Designing a minibinder against TonB

The target is the energy transducer TonB from Burkholderiaceae, possibly a single domain of it.

Target sequence: MSGLDQYKVAAAQRVTEVNAREITPGNPQPMLRSVVSLEYWVDRGGNVTRVALYRSNGDHEAERIAIASLRRASPLPAPSRALVDSSGRVRAVETWLFNNDGRYQLRSVAAPQIDGQ

Starting binder sequence: MLSREEMRELAEEILRLMEEGDEEGLREIAEKYPGEHWIFAWLARDLIDPDVSDAEKEATKERVRAFIKFVS

Computed backbone of the complex, before any changes:
């Protein structure tokens, strides 16, 4: 697992902790209501300095929830110096997996998908 | 509109293409199914996206398998 992958797990854990009431309990449903992927940039102190929509199925409510959850979790863990680019930031992509009830899990820390057991 | 059987067949095709490493095949699916069948485009594009890690791609492959069972 790369250093960026390790960072994304730590960041996703922080988002999950901050937004606990919005988190899907258990496993993500097979037919998701929505999927939202966000680009985000983090400075040396862990502050989220920019968020952009990366990919979405067009569910604007889910998009707003995802953006708010990420901004609410700032500051994220401070990235290691090895990850920081010349501008002093780290870029990452994270994906929100929404269930029908509007709760979500972040893919970096999502529970295993149930394969129809 | 895809029937339940057509959805299963498409999901099985996505899984097959991923296992074969056929990025062109996955891109064709990603471009063909906008709108109401968005999940197939998302699954296909995720599997070829360079910003998606190998571990995340494996998780998406597991999601395709679960979807196949869900619609079976």
């Amino acid at each position: 697992m790369s250093g960026l992958d390790q960072y994304k797990v730590a960041a996703a854990q922080r988002v999950t902790e901050v937004n606990a009431r919005e988190i899907t309990p258990g496993n993500p449903q097979p037919m998701l209501r929505s999927v939202v992927s966000l680009e985000y940039w983090v400075d040396r102190g862990g502050n989220v300095t920019r968020v952009a929509l990366y990919r979405s199925n067009g569910d604007h409510e889910a998009e707003r929830i995802a953006i708010a959850s990420l901004r609410r979790a700032s500051p994220l863990p401070a990235p290691s110096r090895a990850l920081v680019d010349s501008s002093g930031r780290v870029r990452a992509v994270e994906t929100w997996l929404f269930n029908n009830d509007g709760r979500y899990q972040l893919r970096s820390v999502a529970a295993p998908q149930i394969d129809g057991q | 509109m895809l029937s339940r059987e057509e959805m299963r067949e498409l999901a099985e095709e996505i899984l097959r293409l991923m296992e074969e490493g056929d990025e062109e095949g996955l891109r064709e699916i990603a471009e063909k199914y906008p709108g109401e069948h968005w999940i197939f485009a998302w699954l296909a594009r995720d599997l070829i996206d360079p910003d998606v890690s190998d571990a995340e791609k494996e998780a998406t492959k597991e999601r395709v398998r679960a979807f196949i069972k869900f619609v079976s």

Every structure and every effect on binding described here is computed, and none is measured.

The binder's Glu56, in helix 4, forms a salt bridge with the target's Lys8 and lies against its Arg107. What does the mutation E56Y do? Predicted binding is much weaker, and no reliable bound arrangement emerges. Tyrosine is bulky and neutral, so it probably suits these positive neighbors poorly. The starting sequence remains the working design.

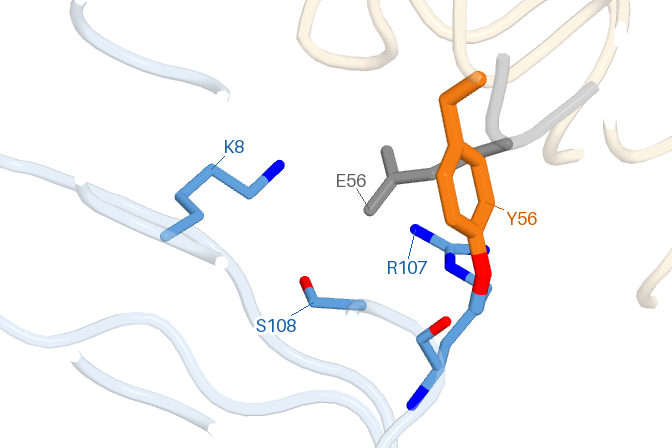
E56Y near the target's Lys8, Arg107 and Ser108, with the old side chain gray, the new one orange and target residues blue. The close-ups each come from a single predicted structure, whose polar contacts are dashed; the text follows the consensus of the predictions, so the two can differ.

Also in helix 4, Arg63 touches the target's Leu32 and hydrogen-bonds to its Gln113, while Lys69 pairs with its Asp115. How do R63L and K69E fare together? The pair is predicted to be harmless, but no improvement, and is not kept. Leu63 settles against the target's Pro28 and Leu97, and Glu69 finds no lasting partner. New nonpolar contacts may offset the lost polar ones.

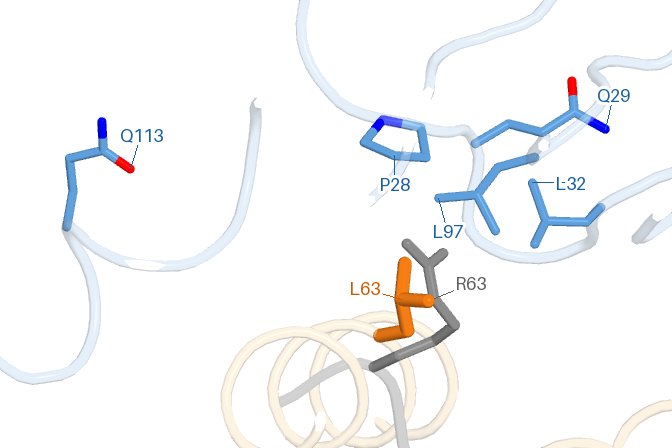
R63L with the target's Pro28, Leu32, Leu97 and Gln113.

Asp46, in binder helix 3, forms salt bridges with the target's Arg55 and Arg107. What happens with D46Q? The variant is expected to be a far weaker binder, and it cannot be placed on the target with confidence. Glutamine is longer and uncharged, which likely leaves the arginines without a well-positioned counter-charge.

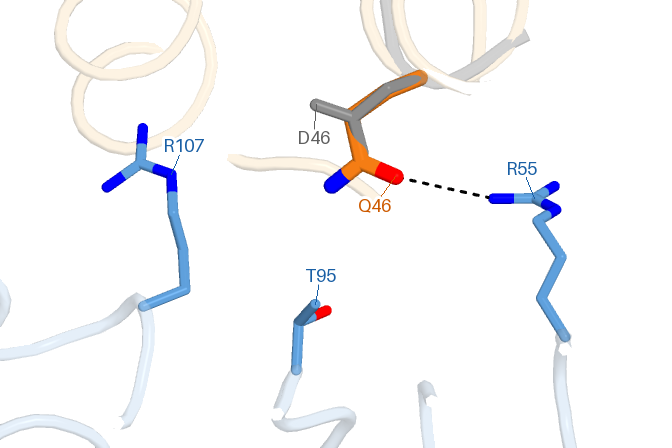
D46Q with the target's Arg55, Thr95 and Arg107.

In the same helix, Ile39 has no regular contact with the target, and Trp42 rests on the target's Val35 and Leu97. What comes of I39Q with W42F? The combination is computed to be favorable and becomes the working design. Gln39 meets the target's Met31 and Leu32, hydrogen-bonding to the Leu32 backbone, something an isoleucine side chain cannot do. The smaller ring of Phe42 sits against the target's Val35, Arg55 and Ser56. Either mutation, or both, could account for the gain.

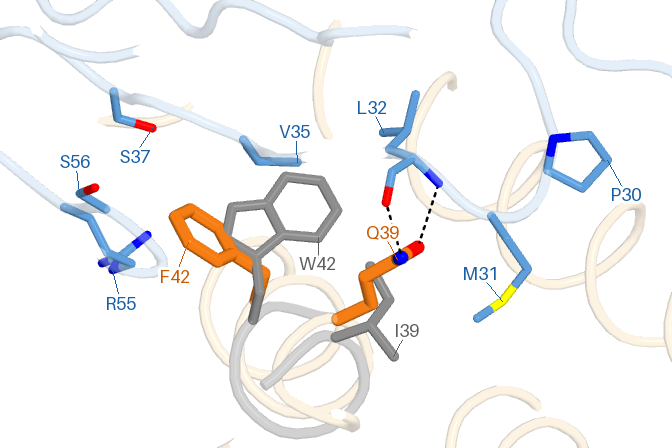
W42F and I39Q with the target's Met31, Leu32, Val35, Arg55 and Ser56.

Asp49, in the binder loop after helix 3, hydrogen-bonds to the target's Tyr54 and forms a salt bridge with its Arg55. What is the effect of D49L? It is predicted to be very harmful. Leucine still touches both residues but can make neither polar bond, and farther away the binder's Arg63 loses its hydrogen bonds to the target backbone at Gln29 and Pro30. Filling this space is apparently no substitute for matching its chemistry.

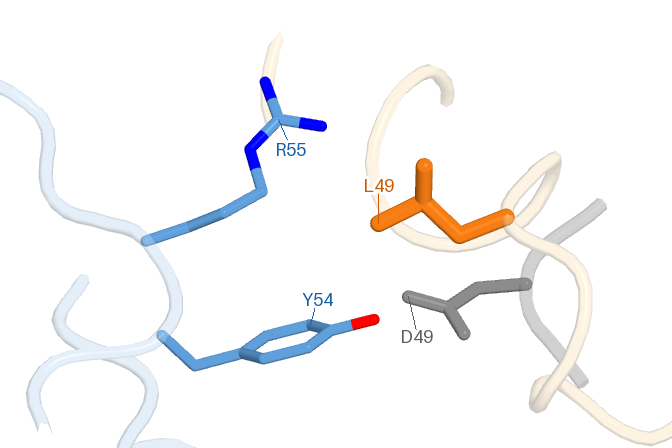
D49L with the target's Tyr54 and Arg55.

The next trial concerns Gln39, bonded to the backbone of the target's Leu32, and Lys69, which now only grazes the target's Asp115. Where do Q39I and K69Y lead? Predicted binding is far weaker. Ile39 merely brushes the target's Met31, Tyr69 makes no steady contact, and the binder's Asp49 loses its salt bridge to the target's Arg55. Losing the Gln39 hydrogen bond is a plausible cause, though the tyrosine may share the blame.

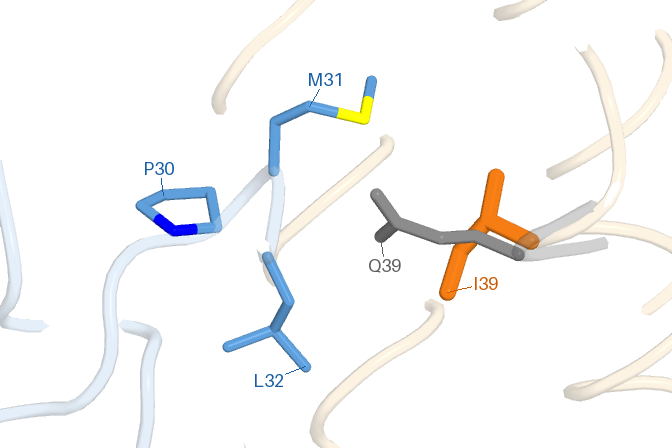
Q39I with the target's Pro30, Met31 and Leu32.

Near the end of helix 4, Phe70 lies on the target's Pro30 and Met31. How does F70H compare? It is computed to be unfavorable. His70 keeps the contact with Pro30 but loses Met31. A smaller, more polar ring probably covers this hydrophobic patch less well.

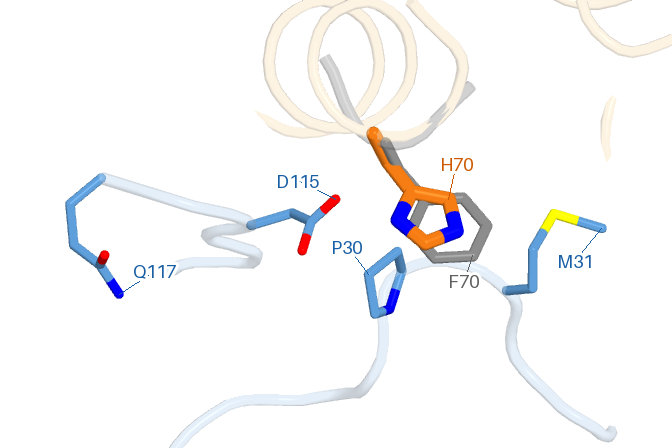
F70H with the target's Pro30, Met31 and Asp115.

Trp38, in helix 3, lies along the target's Ser34, Val35 and Asn57. Asp51, in the loop, hydrogen-bonds to the target's Tyr54, pairs with its Arg91 and touches its Val93. What if W38Y and D51F are made together? The result is expected to be a much weaker binder. Tyr38 contacts Ser56 and Asn57 of the target, leaving Ser34 and Val35, while Phe51 leans on Tyr54 and Arg91 without either polar bond. Both mutations give up interactions, so the loss cannot be assigned to one.

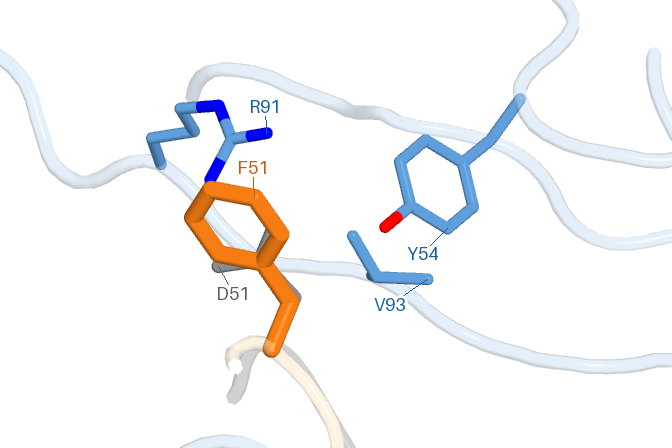
D51F with the target's Tyr54, Arg91 and Val93.

Staying with Asp51 and its bonds to the target's Tyr54 and Arg91, what does D51E do on its own? Predicted binding is weaker. Glutamate preserves the salt bridge and still touches Tyr54, but the hydrogen bond and the contact with the target's Val93 are gone. The extra methylene seems to carry the carboxylate out of position, so length matters here as well as charge.

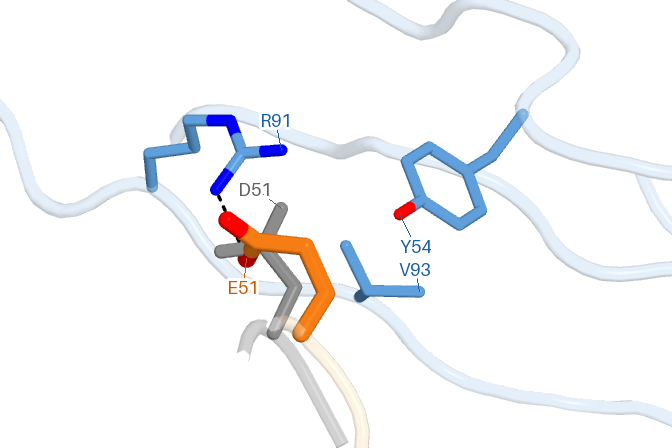
D51E with the target's Tyr54, Arg91 and Val93.

Ala66, in helix 4, touches the target's Gln113. What follows from A66R? The mutation is predicted to be helpful and joins the working design. Arg66 reaches the target's Asn27, while elsewhere the binder's Phe42 gains contact with the target's Asn57 and the Asp51 backbone hydrogen-bonds to the target's Lys8. The arginine forms no salt bridge, so the benefit may come from its reach and a small resettling of the binder.

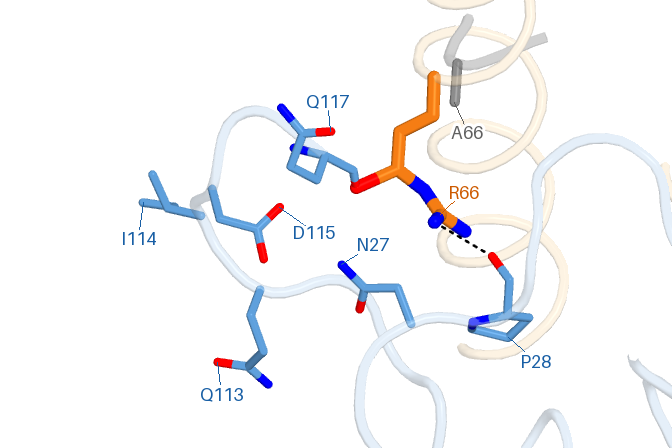
A66R with the target's Asn27, Gln113 and Asp115.

Arg45, in helix 3, lies against the target's Arg55 despite their shared charge, and Phe67, in helix 4, covers the target's Pro30 and Met31. How does the binder respond to R45E with F67D? The pair is computed to be strongly unfavorable, leaving no trustworthy model of the complex. An aspartate against a nonpolar patch is likely to be costly, but this trial cannot separate the two mutations.

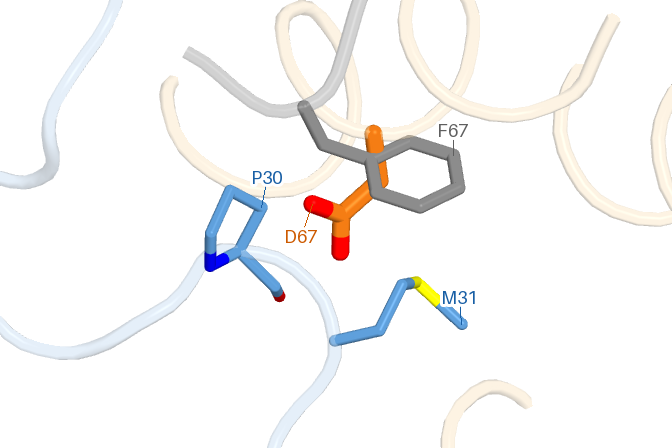
F67D with the target's Pro30 and Met31.

What about R45E alone, which puts an acid where the binder's Arg45 meets the target's Arg55? Predicted binding is again much weaker, though this time a complex can be modelled. Glu45 does form a salt bridge with Arg55. However, the binder's Gln39 no longer rests on the target's Leu32, and Phe42 loses the target's Ser56 and Asn57. The new charge pair may come at the expense of the surrounding fit.

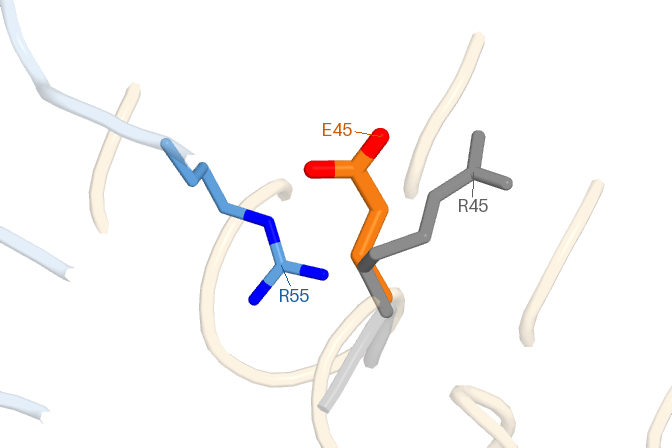
R45E with the target's Arg55.

In the working design, Asp46 bridges the target's Arg55 and Arg107, Glu56 bridges its Lys8 and Arg107, and Lys69 has no consistent partner. What do D46E, E56S and K69R do in combination? They are predicted to be very harmful, and the binder's position becomes uncertain. Lengthening one acid and removing another probably disrupts the pairing around Arg107. That agrees with the earlier trials at positions 46 and 56, though no single mutation is isolated.

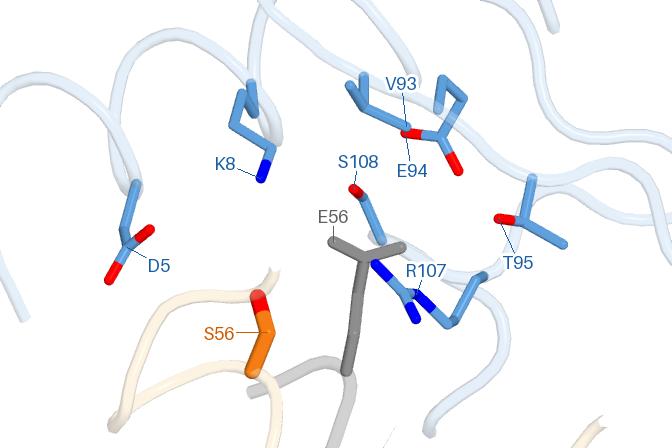
E56S with the target's Lys8, Glu94 and Arg107.

Ala59, in helix 4, makes only glancing contact with the target's Arg107. How does A59G turn out? The variant is expected to be a much weaker binder. Gly59 has no steady contact with the target, but so small a loss hardly explains the result. Glycine tends to destabilize helices, and it may loosen this one, which carries several interface residues.

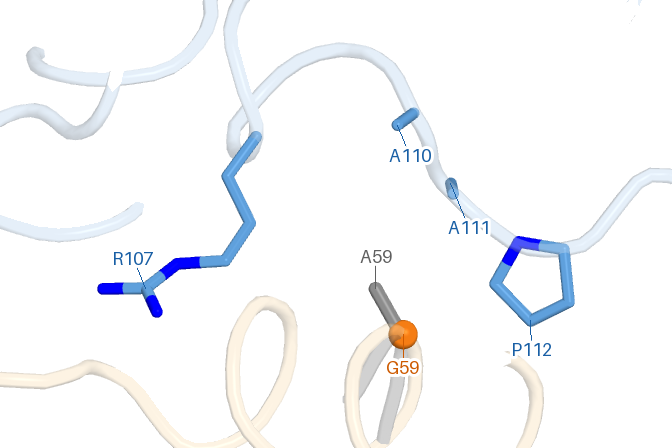
A59G with the target's Arg107, Ala110, Ala111 and Pro112.

Phe70 at this stage rests only on the target's Pro30. What does F70W bring? Predicted binding is stronger, and the tryptophan enters the working design. Its ring spans the target's Pro30, Met31 and Asp115. Taken with the histidine trial, this suggests that the site rewards a broad, mostly nonpolar aromatic surface.

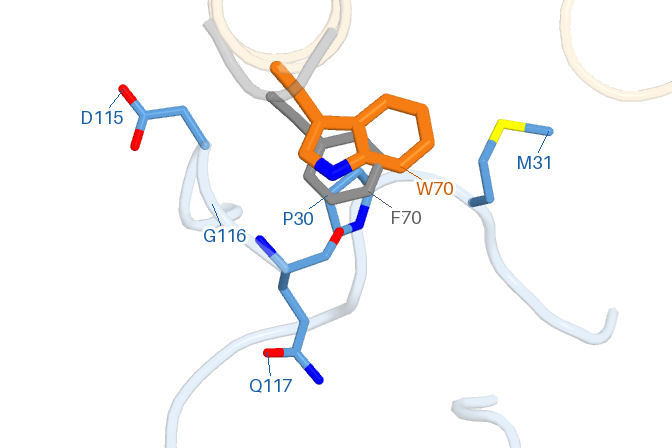
F70W with the target's Pro30, Met31 and Asp115.

With Trp70 in place, Arg45 still lies beside the target's Arg55. How does R45E fare in this setting? It is computed to be unfavorable, though less severely than before. Glu45 again pairs with Arg55, but the binder's Asp49 loses its own salt bridge to that residue, and Arg63 loses its bond to the backbone of the target's Pro30. In both settings, the added salt bridge appears to displace existing interactions.

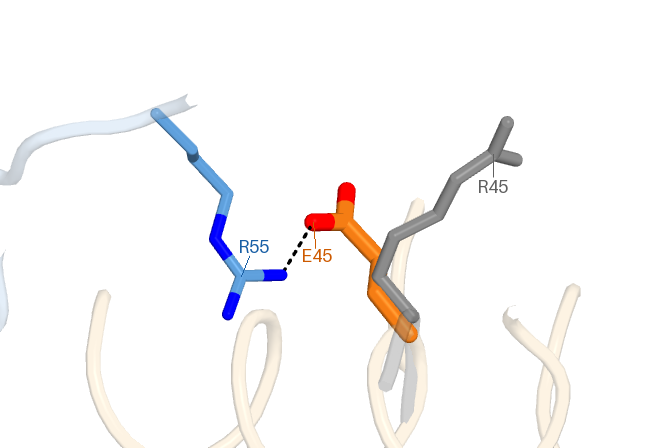
R45E beside the target's Arg55.

Along helix 4, Ala55 has no regular contact with the target and Thr60 just brushes the target's Arg107. Arg63 touches the target's Leu32 and hydrogen-bonds to its Gln113 and to the backbone of its Gln29 and Pro30. What is the result of A55I, T60I and R63H? The set is predicted to be helpful and is carried forward. Ile55 reaches the target's Met1, Ile60 presses against Arg107, and His63 keeps the Pro30 hydrogen bond while resting on Pro30 and Leu32. Added nonpolar contact may outweigh the lost bonds, including the salt bridge from the binder's Glu56 to Arg107, but the credit cannot be divided.

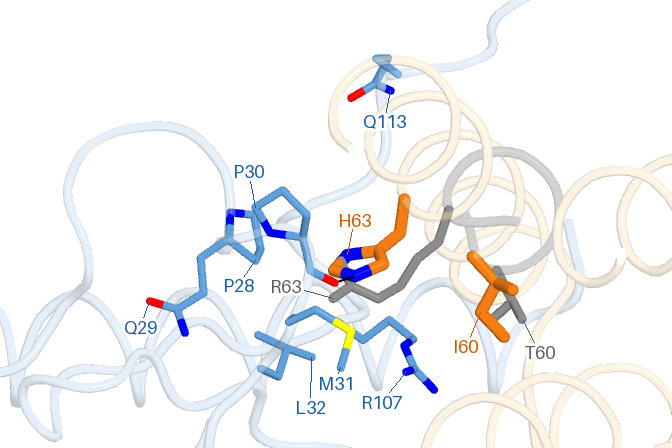
R63H and T60I with the target's Pro30, Leu32, Arg107 and Gln113.

This working design is the best overall. It carries I39Q, W42F, A55I, T60I, R63H, A66R and F70W, has a confidently modelled interface, and is expected to be a far stronger binder than the starting sequence.

Final binder sequence: MLSREEMRELAEEILRLMEEGDEEGLREIAEKYPGEHWQFAFLARDLIDPDVSDIEKEAIKEHVRRFIKWVS

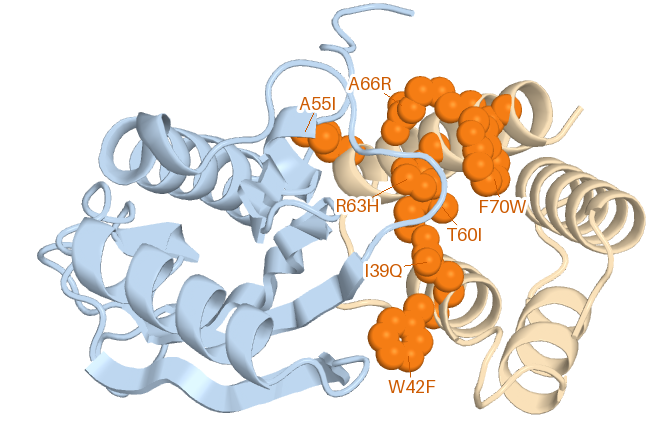
The final complex, with the target pale blue, the binder pale orange and side chains that differ from the start as orange spheres.

Against TonB, the predictions favor acidic residues placed precisely opposite the target's positive charges. On the binder, these are Asp46 facing Arg55 and Arg107, Asp49 facing Arg55 and Tyr54, Asp51 facing Arg91 and Tyr54, and Glu56 facing Lys8. They also favor aromatic cover, with Trp38 and Phe42 around the target's Val35 and Asn57, and Phe67 and a large ring such as Trp70 over its Pro30 and Met31. A long side chain at binder position 66 is favored for reaching the target's Asn27. Gln39 and His63, which bond to the target's backbone, and the isoleucines at 55 and 60 are supported only as parts of combinations.

The predictions argue against neutralizing the interface acids, lengthening Asp51, placing a small polar ring at position 70 or putting glycine at position 59. They also favor keeping the binder's Arg45 over glutamate, even beside a target arginine, since a new salt bridge seems worthwhile only if the contacts around it survive.